Editing a nanobody against a GCN5-related N-acetyltransferase

The target is a GCN5-related N-acetyltransferase from Bacteroidota, and the binder is a 112-residue nanobody, numbered sequentially along its chain. All structures and binding effects here are computed rather than measured.

Target sequence: MIRPITEDDIPQLFELILDLAEDHHQQMWVTSCPENLISAYRNGKFGAIIAIEEGVPIGYLSYTWNFSIWSGEEFMNLDDLYVVPDYRSKGIGEQLMKEAQRQCQLRNVKRMRWEVQTDNYKAIQFYQRLGATMYNKGIFRWTW

Starting design: EVQLVESGGGLVQAGGSLRLSCVASGINANLLSAAWYRQPPGNERDWVATIVRDRTLYADSVKGRFTVSRDNAKNTLYLQMNSLEPEDTATYYCWDKANRIWGQGTLVTVSS

Predicted complex (target, then binder):
Amino acid sequence: MIRPITEDDIPQLFELILDLAEDHHQQMWVTSCPENLISAYRNGKFGAIIAIEEGVPIGYLSYTWNFSIWSGEEFMNLDDLYVVPDYRSKGIGEQLMKEAQRQCQLRNVKRMRWEVQTDNYKAIQFYQRLGATMYNKGIFRWTW
Amino acid sequence: EVQLVESGGGLVQAGGSLRLSCVASGINANLLSAAWYRQPPGNERDWVATIVRDRTLYADSVKGRFTVSRDNAKNTLYLQMNSLEPEDTATYYCWDKANRIWGQGTLVTVSS
Repeated sequence: MIRPITEDDIPQLFELILDLAEDHHQQMWVTSCPENLISAYRNGKFGAIIAIEEGVPIGYLSYTWNFSIWSGEEFMNLDDLYVVPDYRSKGIGEQLMKEAQRQCQLRNVKRMRWEVQTDNYKAIQFYQRLGATMYNKGIFRWTW
Repeated sequence: EVQLVESGGGLVQAGGSLRLSCVASGINANLLSAAWYRQPPGNERDWVATIVRDRTLYADSVKGRFTVSRDNAKNTLYLQMNSLEPEDTATYYCWDKANRIWGQGTLVTVSS
């Protein structure tokens, strides 16, 4: 089953976030907690779509709604797309992307944007099969 | 092969407490990432609590009343259930996330 989250899903969404981080050996970078995410969700700071099989969370897609002052229009920015290893290659990733597109349609949003590591050839091919176009840009981070 | 055996279920009056246990056995058996689920009579299986290494997560319906914990030396997952309500009546299942294996379940009945 694939659907937008409700607030009650956030602890299990967090479980999937930890699974993604562990797969990339980035567990130490997850400094949030369910309470942080519940607060952010209530304030409209992010959305997510969850995949559940027989009551068990198996994947998710997370996003934010952004605004372009050049076009005067909103767009969806995707952050994560994750499916647990045992459920990969079963179309779950495509179903998550299509549900994100449906959420855009319901909001009258016509554009989605996201990032991918340039050496992640499987992900790039998957996105291109969906009809997405890749553009190259640098990302800067400034912290203090 | 990994096997999970739950125990500690039974009949309890509303407001009471129970402690469930889930013992993992077999080669590569551990409960570093494990969960409790429950299936109320005639209903679907619902998530209760998860432990992922040193983090714990709870469903809203049990938060503050239930505590999940693990004893690594005994390969045992626990669920301490306090302030039990009739709505907590269910068969409780242990889930080994790494091996994706269910236990056989232990029945908890909470009488009014």

The nanobody lays its CDR2 along a target helix that presents hydrophobic F14 and L18 beside acidic E15, D19 and E22. Binder T50, V52, R55 and L57 line this surface, and R53 pairs with target E22. From CDR3, K97 pairs with target E15 and D19, and R100 with D86. In the framework, W47 rests on target P11 and Q12, while Y37 and W102 meet V56 on a strand. Each variant is compared with the working design, the best so far, which begins as this starting sequence.

1. The R100I variant is predicted to be a much weaker binder than the working design. In CDR3, arginine packs against target D86 and forms a salt bridge with it. Isoleucine offers that carboxylate no charge, and the variant finds no reliable placement.

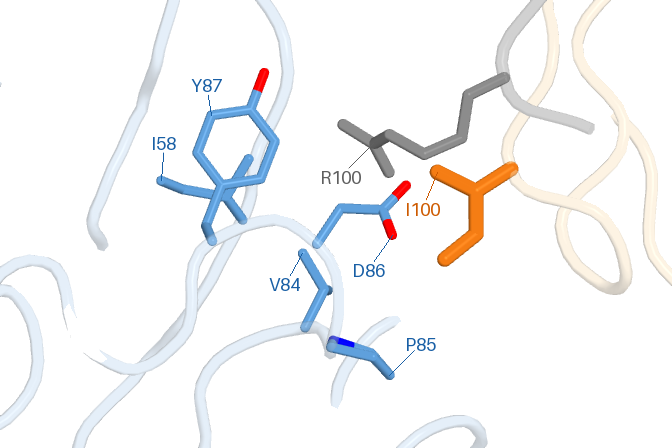
R100I near target V84, D86 and Y87, with the old side chain gray, the new one orange and target residues blue. Only one of the repeated predictions is pictured each time, with dashes for its possible hydrogen bonds; only those that persist from model to model count as bonds in the text.

2. Following T50R, predicted binding is sharply reduced. This CDR2 threonine packs against target E15 and hydrogen-bonds to it. Arginine might seem a natural partner for glutamate, but the modelled complex becomes uncertain, perhaps because so long a side chain cannot fit.

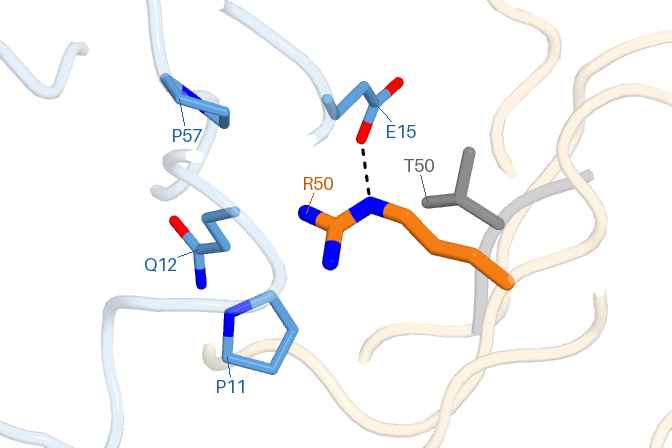
T50R with target P11, Q12, E15 and P57.

3. The model suggests that T50N leaves affinity far lower than before. Asparagine can donate hydrogen bonds, yet no dependable arrangement emerges. Together with the arginine result, this suggests that target E15 needs threonine's particular shape and reach, beyond mere polarity.

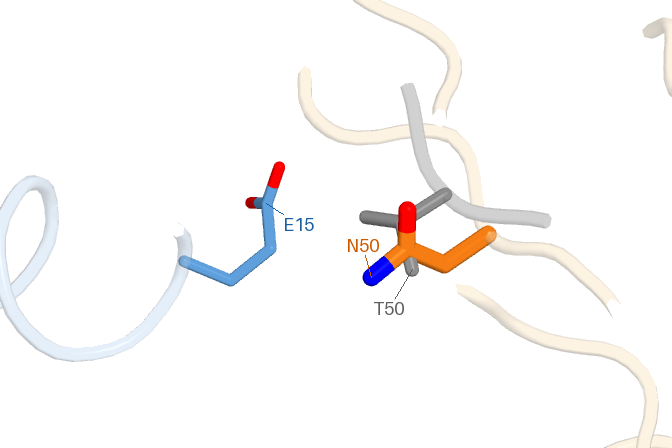
T50N beside target E15.

4. The R55K variant is expected to bind about as well as the working design. In CDR2, arginine lies against target F14 and L18 and hydrogen-bonds to the backbone of V30 and S32; lysine keeps only the L18 contact. Elsewhere, binder W95 gains target V56 and binder V52 loses L18. The backbone bonds appear dispensable, but the edit is not adopted.

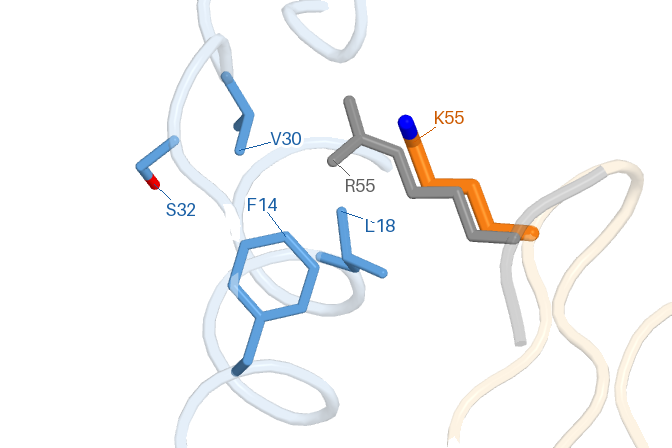
R55K with target F14, L18, V30 and S32.

5. With R100W, recognition of the target is predicted to deteriorate. Tryptophan offers a broad surface for packing but cannot replace the salt bridge to target D86, and the binder's position becomes uncertain. The loss is clear, though smaller than with isoleucine.

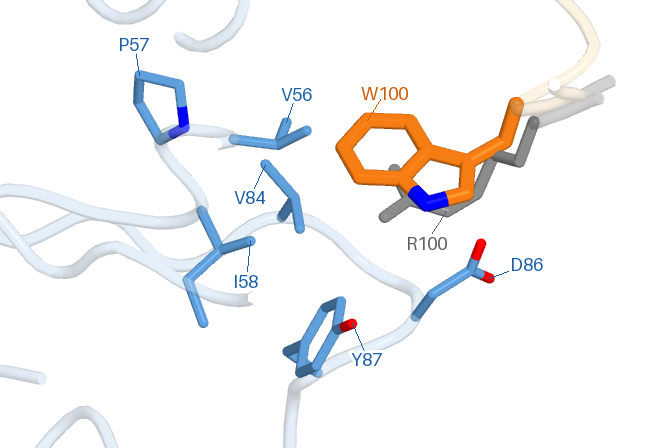
R100W with target V56, I58, D86 and Y87.

6. The L57Y variant is a far weaker binder in the model. This CDR2 leucine nestles against target F14, E15 and P34. Tyrosine yields no trustworthy complex, possibly because its long, rigid ring crowds a space that leucine already fills.

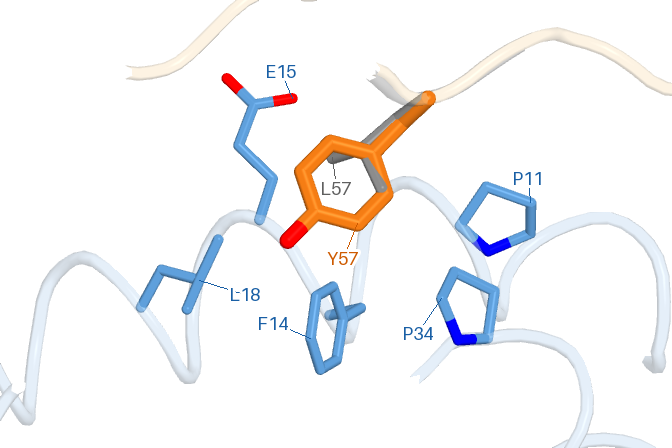
L57Y laid onto the earlier design's pose, with target F14, E15 and P34.

7. Following L57R, computed binding drops steeply. Although target E15 is close, the variant does not settle convincingly on the target. As with tyrosine, a larger and more polar side chain probably suits the greasy surfaces of F14 and P34 poorly.

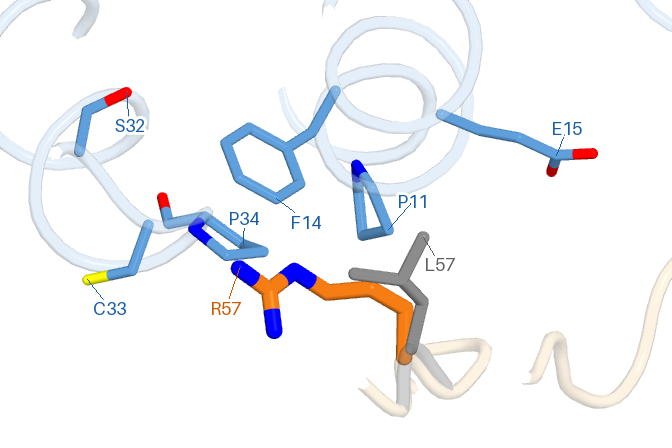
L57R laid onto the earlier design's pose, with target F14, E15 and P34.

8. The model suggests that R100G lowers affinity greatly. Glycine removes the whole side chain, giving up both packing and charge at target D86, and may also loosen CDR3. No well-defined binding mode remains.

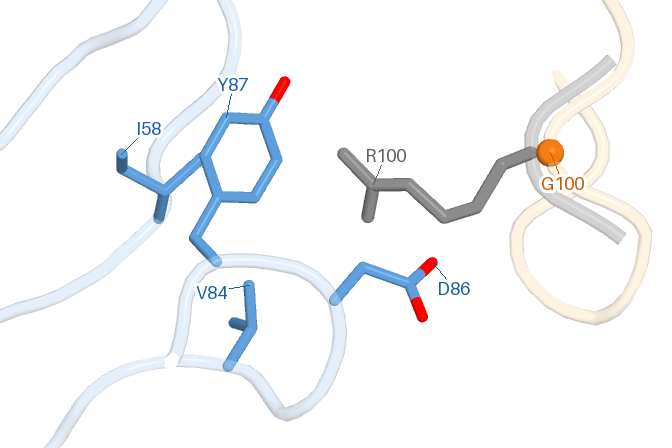
R100G laid onto the earlier design's pose, with target V84, D86 and Y87.

9. The R100Q variant is expected to bind much worse. Glutamine retains some of arginine's length and can donate hydrogen bonds, but it is neutral, and its complex is poorly defined. Polarity alone does not seem to satisfy target D86.

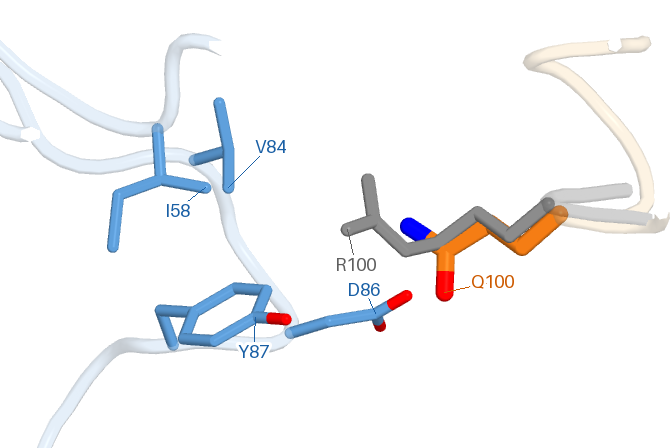
R100Q laid onto the earlier design's pose, with target V84, D86 and Y87.

10. With R55I, recognition is predicted to improve. Isoleucine keeps the contact with target L18 and gives up F14 and the backbone bonds, while binder W95 gains target V56 and binder V52 loses L18. Lysine makes the same changes without benefit, so contacts alone do not explain the gain; a compact, uncharged side chain may simply suit L18 better. The working design now carries R55I.

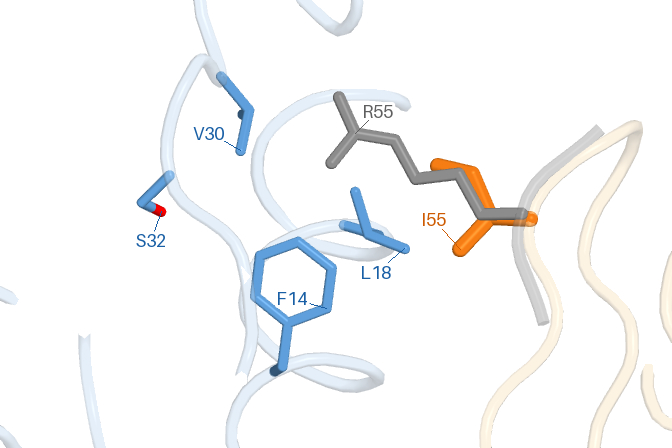
R55I with target F14, L18, V30 and S32.

11. The R100P variant is predicted to be much weaker than the new working design, whose arginine rests on target D86 and Y87 and pairs with D86. Proline only grazes D86. The salt bridge is gone, and the ring may also constrain the loop.

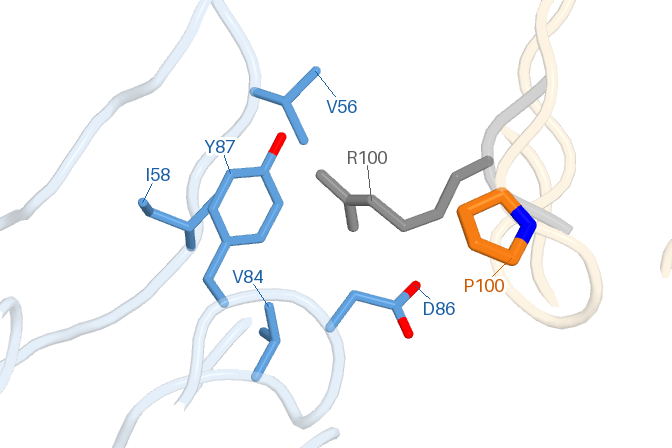
R100P with target V56, D86 and Y87.

12. Following K97R, predicted binding is enhanced. In CDR3, arginine preserves lysine's salt bridges to target E15 and D19, though not its packing on E15, and binder W47 gains a hydrogen bond to E15. The broad guanidinium group may span these acids more comfortably. K97R joins the working design.

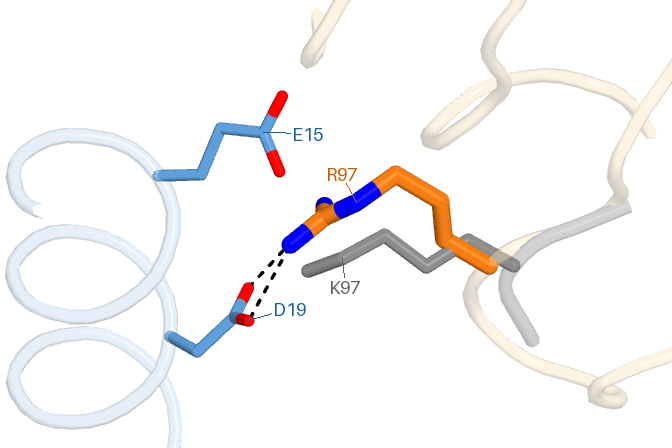
K97R with target E15 and D19.

13. The model suggests that V52I raises affinity. In CDR2, valine reaches only target L18, a contact that comes and goes between models, whereas isoleucine packs on both L18 and E15. The added carbon plausibly fills a small gap against the helix. V52I is carried forward.

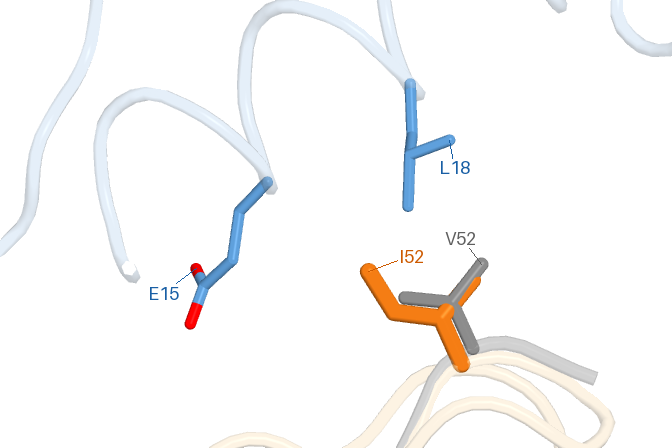
V52I with target E15 and L18.

14. The I52L variant is expected to bind far worse. Leucine matches isoleucine in size, yet the fit against target E15 and L18 gives way to an uncertain placement. Valine and isoleucine both branch at the β-carbon, so the position of the branch probably matters.

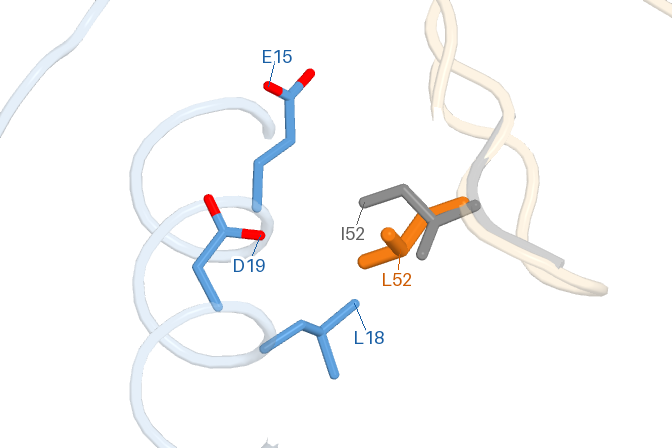
I52L laid onto the earlier design's pose, with target E15, L18 and D19.

15. With R100L, recognition is predicted to deteriorate. Leucine still packs against target D86 but forms no salt bridge. Since contact survives while predicted binding falls, charge is likely an important part of arginine's contribution.

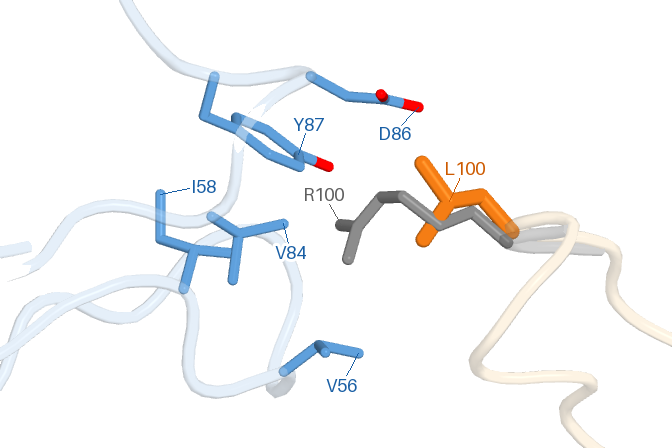
R100L with target V84, D86 and Y87.

16. The I55V variant is essentially no different from the working design in predicted binding. Valine packs on target L18 as isoleucine does, so the extra carbon seems to matter little here. Isoleucine stays.

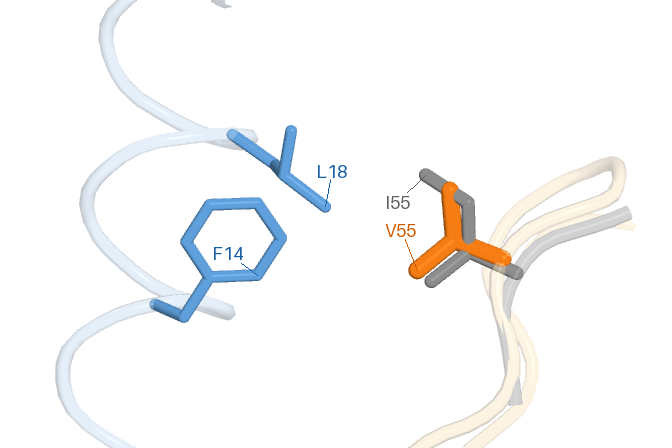
I55V with target F14 and L18.

17. Following I55R, computed binding is greatly reduced. Restoring the original arginine replaces compact packing on target L18 with a long, charged chain, and the complex can no longer be placed reliably. The starting design accommodates this residue, so the edits since made at positions 52 and 97 may have changed its setting, though the contacts do not show how.

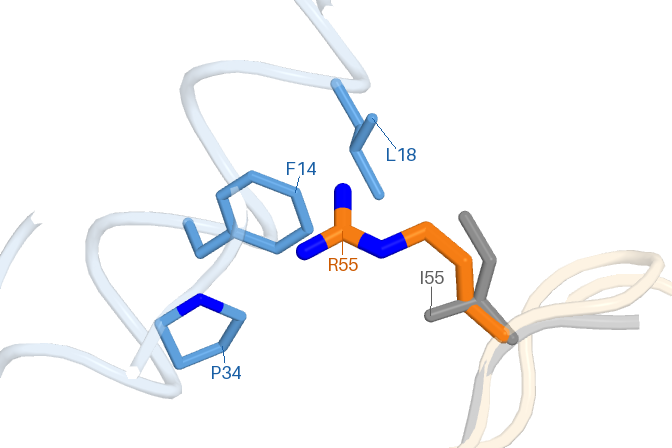
I55R laid onto the earlier design's pose, with target F14, L18 and P34.

The best design overall is V52I+R55I+K97R. It is predicted to bind far better than the starting design, with a confidently modelled interface.

Final design: EVQLVESGGGLVQAGGSLRLSCVASGINANLLSAAWYRQPPGNERDWVATIIRDITLYADSVKGRFTVSRDNAKNTLYLQMNSLEPEDTATYYCWDRANRIWGQGTLVTVSS

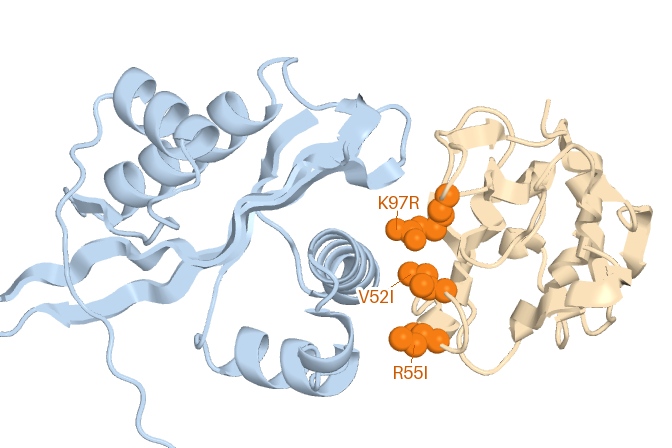
The whole final complex, with the target pale blue, the binder pale orange and side chains that differ from the start as orange spheres.

For this target, the predictions favor compact hydrophobic side chains against the helix and positive charges at its acidic residues. In CDR2, position 52 wants a β-branched residue against target E15 and L18, preferably isoleucine. Position 55 takes isoleucine or valine against L18, leucine is preferred at 57 against F14, E15 and P34, and threonine at 50 for its hydrogen bond to E15. In CDR3, arginine is favored at 97, facing target E15 and D19, and at 100, facing D86.

Other contacts are present but untested by edits: binder R53 with target E22, W47 with P11, Q12 and E15, Y37 with Q12, and Y37, W95 and W102 around V56. Binder D60 also remains near the like charge of target D8.

The predictions argue against a neutral residue at 100, arginine or asparagine at 50, leucine at 52, arginine at 55, and tyrosine or arginine at 57. A nearby acid is not reason enough to add a positive charge, because the side chain must also suit the space around it.